# A nanobody against a bacterial DUF4177 domain-containing protein

The surface this nanobody covers on its target, a bacterial DUF4177 domain-containing protein, includes a positively charged patch, a strand with backbone available for hydrogen bonding, and a neighbouring helix. The structures and binding effects described here all come from computation, with no experiment behind them.

Target sequence: MRYKVVELSIVTDDNIEEVLNTWTPRGWTFESLHFAMGTGSKRPSMAFLFFVRSRDDTSEAGELLGEEGEL

Starting nanobody: QVQLQESGGGSVQAGGSLRLSCVASGSSISIYDVDWYRQAPGKQRELVAGISTGGKTDYGDFVKGRFTISRDNAKNTVYLQMDSLKPEDTAVYYCAADLPISRYDEPGYWGHGTQVTVSS

Folding the sequences together gives this model.
């Protein structure tokens, strides 16, 4: 499994949408969005979009998906 | 900034092999994640393979173990070894470099592409 992080310094719905539409056609799957708030602000000062991309696929029985250690 | 140049494309019969090279200049390739994409006429660009700064690899589902990506930071080069080629692999192949953590307004870096043609 591989991760990519995209840093957003101007946090708007249009910019979030643009990042999602830029990276998903490149094989990245959106995982999560995290906001950072500035002091005293009701609006986020930054956002971070986390993407994952297909692993080297060691199999569904493989270790990397957090199996209970029976693998 | 980094400039990328692909080479190693050409014509080959089905079942044959090619090795593509993506040579970087202007900066060290070692700080970039590097991907190979391909685009056939009238089709969407699709991921072929990627390699991280740490050497972790991933592949598009259609690769099925036929291609291998590797990096040689001393030569500032990323390779795509393509074996068991099929006519469906005919496309222009591009390499692209991006920082592992990138800014939304920072463009990635792309090569100009190299043509791969696989005849039956």
């Amino acid at each position: 499994m591989r991760y990519k992080v995209v840093e957003l310094s101007i946090v708007t719905d249009d910019n979030i949408e643009e990042v999602l539409n830029t990276w998903t056609p490149r094989g990245w799957t959106f995982e999560s969005l995290h906001f950072a708030m500035g002091t005293g602000s009701k609006r986020p000062s930054m956002a971070f979009l986390f993407f994952v991309r297909s692993r080297d696929d060691t199999s569904e029985a493989g270790e990397l998906l957090g199996e209970e250690g029976e693998l | 900034q980094v400039q990328l140049q692909e080479s190693g494309g050409g014509s080959v019969q089905a079942g044959g092999s090619l090795r593509l090279s993506c040579v970087a200049s202007g900066s060290s390739i070692s700080i970039y994640d590097v991907d190979w994409y391909r685009q056939a006429p009238g089709k969407q660009r699709e991921l072929v393979a990627g390699i991280s700064t740490g050497g972790k690899t991933d592949y598009g589902d259609f690769v099925k173990g036929r291609f291998t990506i590797s990096r040689d930071n001393a030569k500032n080069t990323v390779y795509l070894q393509m074996d068991s080629l099929k006519p469906e692999d005919t496309a222009v192949y591009y390499c692209a470099a991006d920082l592992p953590i990138s800014r939304y307004d920072e463009p990635g870096y792309w090569g100009h592409g190299t043509q791969v043609t696989v005849s039956s």

Numbering runs sequentially along each chain, without an antibody scheme. Initially, the binder's Asp33 forms a salt bridge with target Arg2, while its Asp35 and Asp58 pair with target Arg2 and Arg53. Its CDR3 loop follows the target strand from Lys4 to Glu7. Each variant is built on the current lead, the best design so far, beginning with this one.

## The strand and the arginine patch

Does K56R + S102I leave the binder's predicted affinity intact?

Result: Yes, predicted affinity is about the same, and the current lead stays. Binder position 56 only grazes target Met1 and Arg2 with either side chain. Ile102 keeps serine's backbone hydrogen bonds to target Val5 and Glu7, but trades its hydrogen bond to Lys4 for packing against Val6 and Trp23. Elsewhere, binder Asp33 gains a salt bridge to target Lys4, and binder Tyr104 loses touch with target Ile10. The gains and losses may cancel.

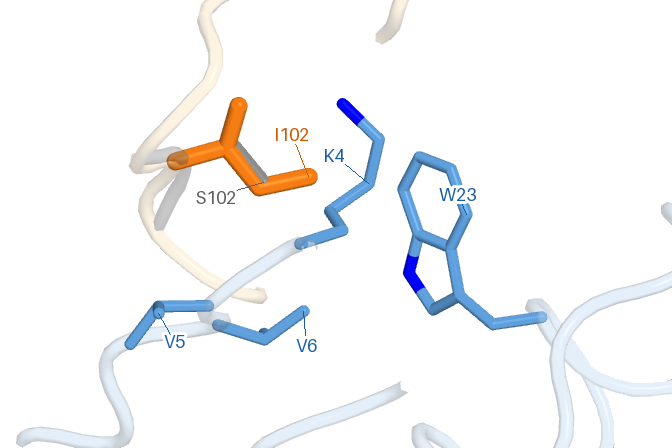
S102I with target Lys4, Val5, Val6 and Trp23, showing the old side chain in gray, the new in orange and target residues in blue. In every panel, a dashed line is a polar contact in that particular model; some don't hold up in repeat predictions, and the text doesn't count them.

Would D35K make a stronger or a weaker candidate?

Result: Far weaker, the prediction suggests. Binder Asp35 in CDR1 pairs with target Arg2 and Arg53; with lysine, no reliable bound arrangement emerges. Placing a positive charge beside these arginines probably turns attraction into repulsion.

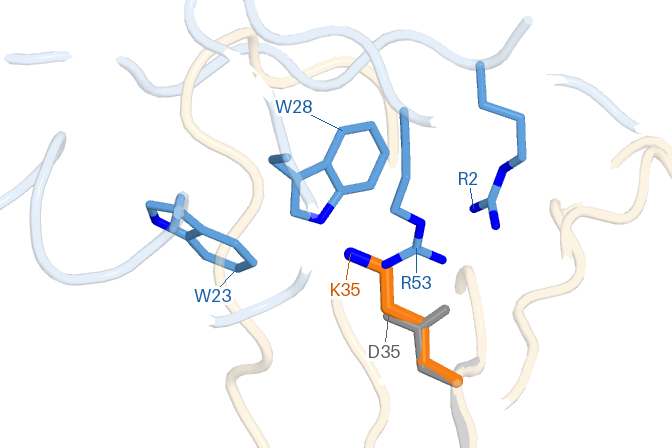
D35K laid onto the earlier pose, with target Arg2, Trp23, Trp28 and Arg53.

Imagine a binder differing from the current lead only by P100I. How would its affinity compare?

Result: Predicted affinity is far lower. Binder Pro100 merely brushes target Lys4 and Val5, yet the isoleucine variant cannot be placed with confidence. Contacts do not explain this; proline may hold CDR3 in a shape its neighbours need.

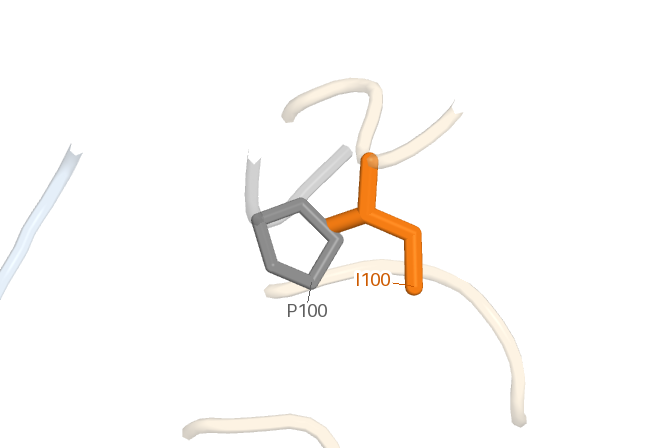
P100I, with no target residue near enough to draw.

Does S52R + Y104F bind less well than the current lead?

Result: Yes, it is predicted to bind far less well, and its placement is uncertain. Binder Ser52 lies at the fringe of target Arg2, where another arginine could bring crowding and repulsion. Binder Tyr104 pairs backbones with target Glu7 and rests against Glu7, Leu8, Ile10 and Asn15; phenylalanine keeps its ring but lacks the hydroxyl. Either mutation could be responsible.

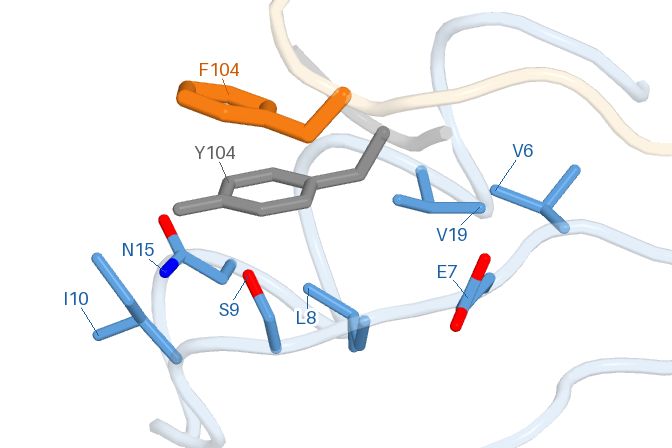
Y104F laid onto the earlier pose, with target residues including Glu7, Leu8, Ile10 and Asn15.

How does R103I alter recognition of the target?

Result: Predicted recognition worsens. Binder Arg103 makes only glancing contact with target Val6, Glu7 and Ser9, and the variant has no dependable docking. The contacts offer little explanation, though a branched, greasy side chain may suit these partly polar surroundings poorly.

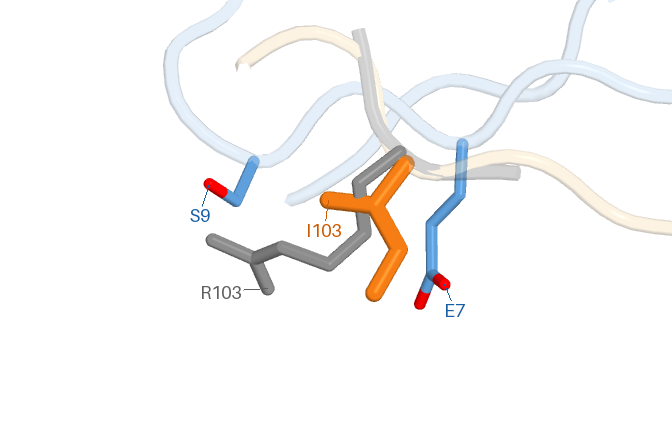
R103I with target Glu7 and Ser9.

What, in short, does G50W do to binding?

Result: Computed binding is greatly reduced. Binder Gly50 in CDR2 sits just within reach of target Arg2 and Arg53. With tryptophan there is no convincing complex, plausibly because its large ring takes the space those arginines need to reach the binder's aspartates.

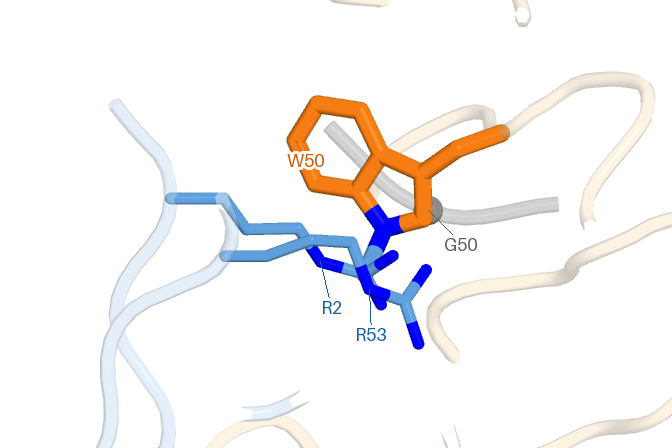
G50W with target Arg2 and Arg53.

Does D35G + Y104L leave affinity intact?

Result: No, predicted affinity drops sharply, and the binding mode becomes unclear. Glycine removes the binder carboxylate that pairs with target Arg2 and Arg53, while leucine replaces the ring lying against target Leu8, Ile10 and Asn15. Losing the charge would fit the D35K outcome, but the mutations' effects cannot be separated here.

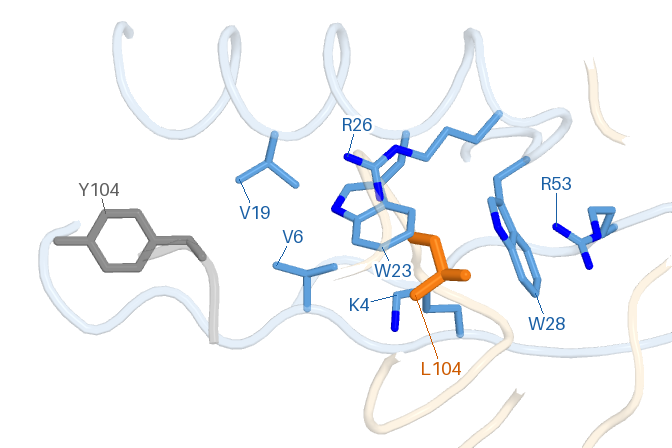
Y104L laid onto the earlier pose, with target residues including Val6, Val19, Trp23 and Arg53.

## CDR3 between strand and helix

Would S102P make a stronger or a weaker candidate?

Result: Stronger, by prediction, and it becomes the current lead. Proline gives up serine's hydrogen bond to target Lys4 and backbone pairing with Val5, keeps the backbone bond to Glu7, and nestles against Lys4 and Trp23. Binder Asp33 gains a salt bridge to target Lys4. The variant containing Ile102 also gains that bridge and the Trp23 contact without improving, so proline may offer something further, perhaps a backbone already restrained in its bound shape.

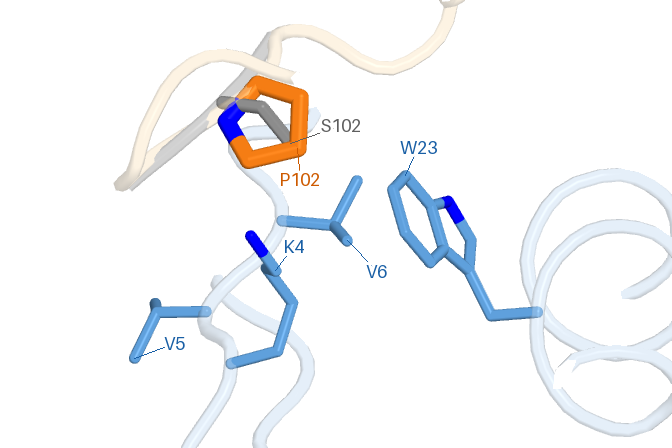
S102P with target Lys4, Val5, Val6 and Trp23.

Imagine adding R103N + P107Y to this current lead. How would affinity compare?

Result: Modelled affinity is higher, and both mutations are carried forward. Where binder Arg103 skims target Val6 and Glu7, asparagine hydrogen-bonds to the backbone and side chain of target Ser9. Binder Pro107 has no lasting contact, whereas tyrosine lies against Glu18 and Thr22 on the target helix, hydrogen-bonds to Glu18, and bonds through its backbone to target Arg26. A ring tipped with a hydroxyl suits such a partly polar surface, though this variant alone cannot apportion the credit.

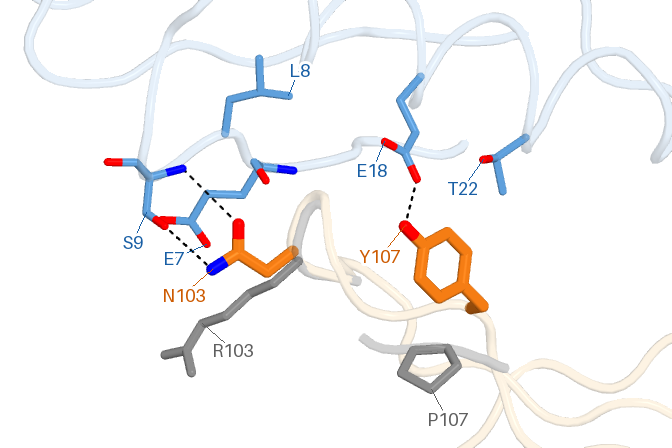
R103N + P107Y with target Glu7, Leu8, Ser9, Glu18 and Thr22.

## CDR2 and the target's Arg53 and Ser54

Does D58S bind less well than the current lead?

Result: Yes, far less well in the prediction. Binder Asp58 presses against target Arg2 and Arg53, forms salt bridges with them, and hydrogen-bonds to Ser54. The serine variant finds no trustworthy fit, suggesting that a neutral hydroxyl cannot stand in for the negative charge.

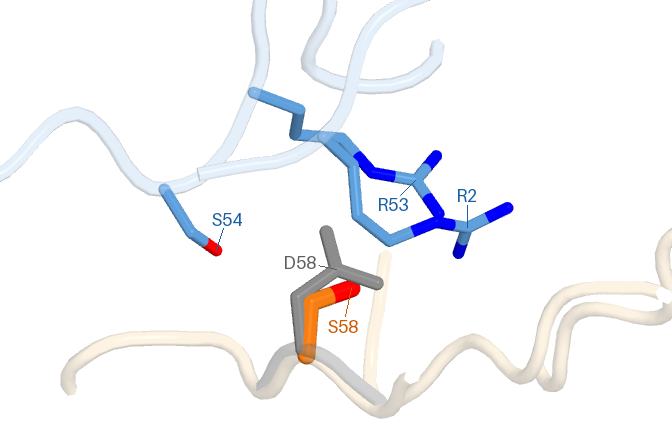
D58S laid onto the earlier pose, with target Arg2, Arg53 and Ser54.

How does I51V + L99K alter recognition?

Result: Predicted recognition improves, making this the current lead. Binder position 51 still only grazes target Arg2, and Lys99 keeps leucine's backbone hydrogen bond to target Lys4. The gains appear elsewhere: the backbone of binder Tyr59 bonds to target Ser54, and binder Trp110 settles against target Arg26. A small shift in seating could explain this, but neither mutation is tested alone.

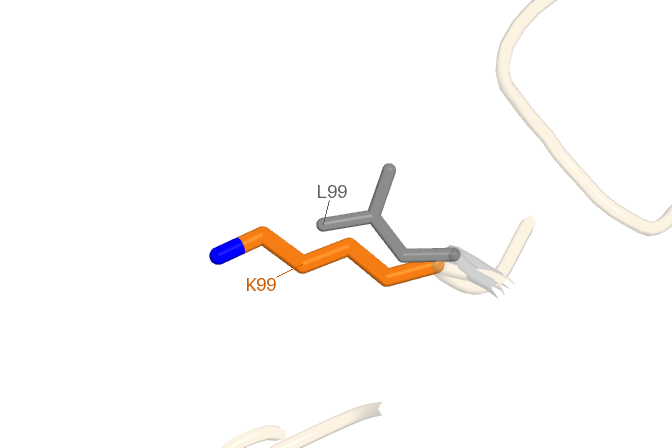
L99K, with no target residue close enough to show.

What is the binding consequence of Y59L?

Result: Predicted binding is reduced. Leucine loses tyrosine's backbone hydrogen bond to target Ser54 and makes no persistent contact; binder Asp58 loses its hydrogen bond to Ser54 too. Binder Lys56 now bonds to the backbone of target Met1, and binder Pro102 leans on target Lys4, apparently without compensating. The tyrosine ring may help position this stretch of CDR2.

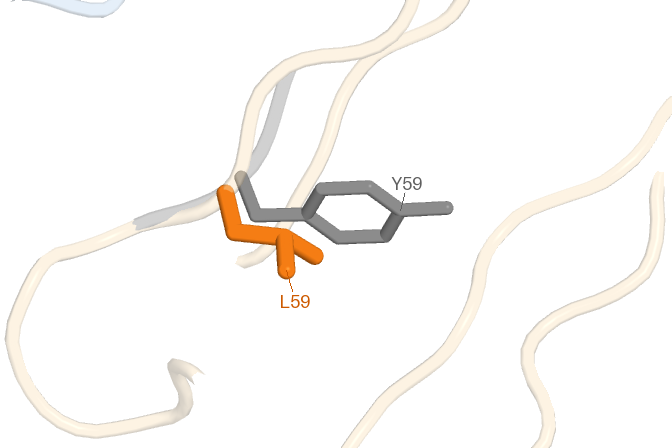
Y59L, with no target residue within drawing range.

Does D58I leave affinity intact?

Result: No, computed affinity falls steeply. Isoleucine cannot supply the salt bridges from binder Asp58 to target Arg2 and Arg53, or a side-chain hydrogen bond to Ser54, and no well-defined complex emerges. As with serine, the missing charge is the likely cause.

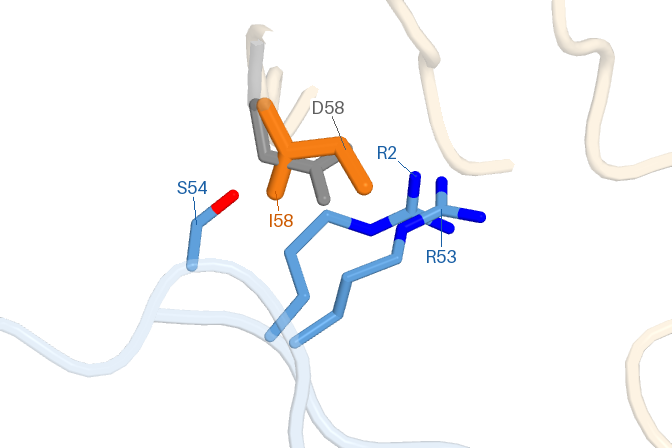
D58I laid onto the earlier pose, with target Arg2, Arg53 and Ser54.

## Along the strand and beside Arg2

Would I101F + Y104R be a stronger or a weaker candidate?

Result: Far weaker, it seems from the prediction. Binder Ile101 rests on target Val5, but phenylalanine holds no steady contact. Arg104 still touches target Leu8, yet loses tyrosine's packing against Ile10 and Asn15 and its backbone bond to Glu7. Binder Asp58 and Tyr59 lose their hydrogen bonds to target Ser54, as does binder Asn103 to the target's Ser9 backbone, while binder Tyr37 gains one to the target's Arg26 backbone. Either mutation may disturb the fit along the strand enough to shift the whole binder.

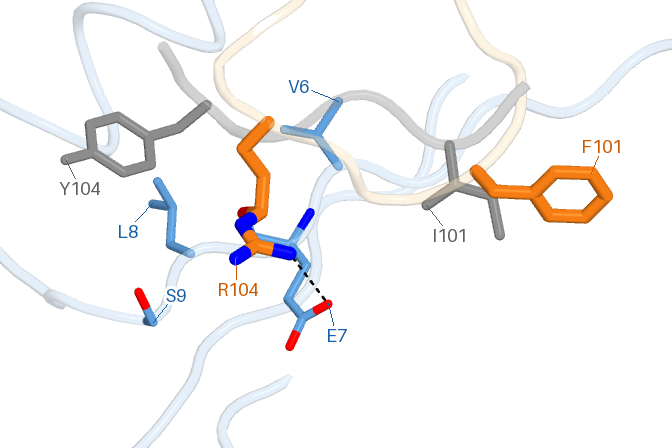
I101F + Y104R, with the old binder laid onto the new pose beside target Val6, Glu7, Leu8 and Ser9.

Imagine the current lead with S52P + D58L. How would its affinity compare?

Result: Expected affinity is far lower, with no credible docking. Leucine removes the charge that binder Asp58 offers target Arg2 and Arg53, which could suffice given the other mutations there. Proline at binder position 52, where serine scarcely meets target Arg2, might also distort CDR2.

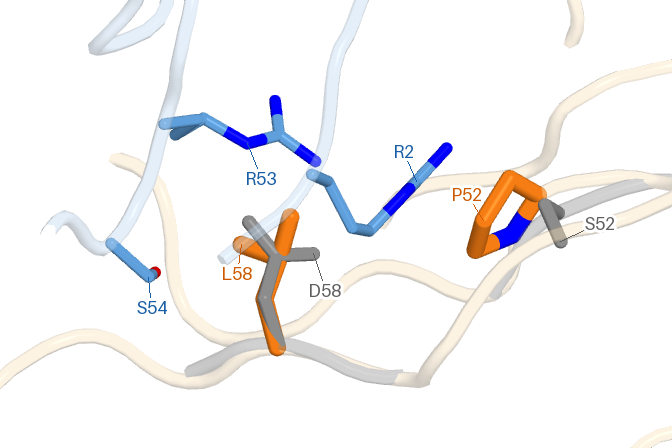
S52P + D58L laid onto the earlier pose, with target Arg2, Arg53 and Ser54.

Does N103R bind less well than the current lead?

Result: No, it is predicted to bind about as well, and the current lead keeps Asn103. Restoring arginine exchanges the hydrogen bonds to target Ser9 for light contact with Val6 and Glu7, while binder Pro102 gains packing against target Lys4. The Ser9 bonds thus look dispensable, suggesting that Tyr107 supplies most of the gain from R103N + P107Y.

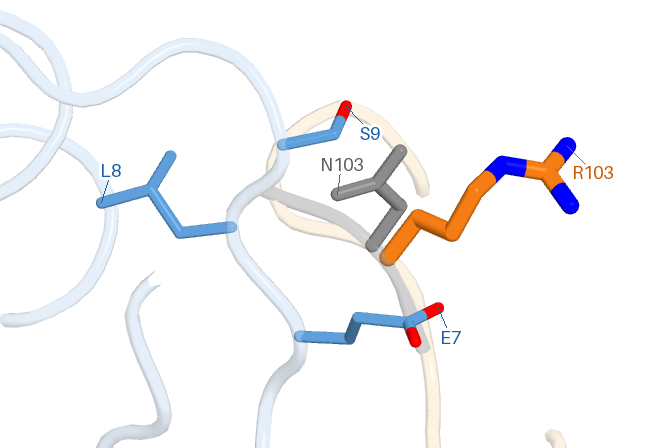
N103R with target Glu7, Leu8 and Ser9.

## The whole interface

The best design carries I51V + L99K + S102P + R103N + P107Y. It is predicted to bind far better than the starting nanobody, with a confidently modelled interface.

Final sequence: QVQLQESGGGSVQAGGSLRLSCVASGSSISIYDVDWYRQAPGKQRELVAGVSTGGKTDYGDFVKGRFTISRDNAKNTVYLQMDSLKPEDTAVYYCAADKPIPNYDEYGYWGHGTQVTVSS

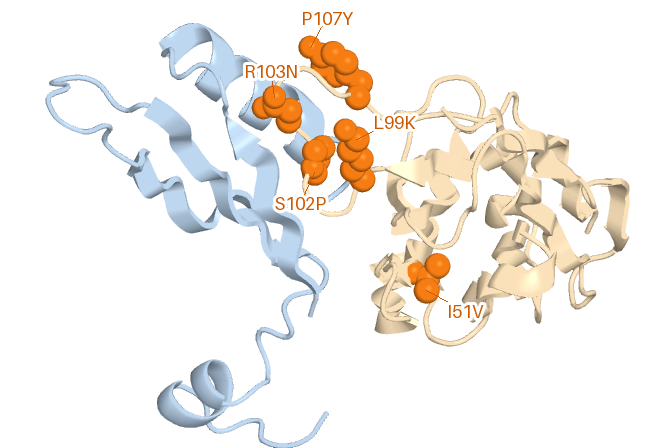
The final complex, with the target pale blue, the binder pale orange and side chains that differ from the start as orange spheres.

What does this target want from a binder? The predictions favor negative charge facing target Arg2 and Arg53, supplied by binder Asp35 and Asp58, with the untested Asp33 reaching target Arg2 and Lys4. Along the strand they favor backbone pairing and close packing from a CDR3 with prolines at 100 and 102, aliphatic Ile101 and aromatic Tyr104, although the last two are never varied alone. Binder Tyr107 appears to add useful contact with the helix, and binder Tyr59 to support bonding with target Ser54. Val51 and Lys99 are favored as a pair, and binder position 103 accepts polar asparagine or arginine.

The predictions argue against removing or reversing the charge at binder positions 35 and 58, putting bulk at Gly50 beside the target's arginines, and introducing isoleucine at 100 or 103 or leucine at 59.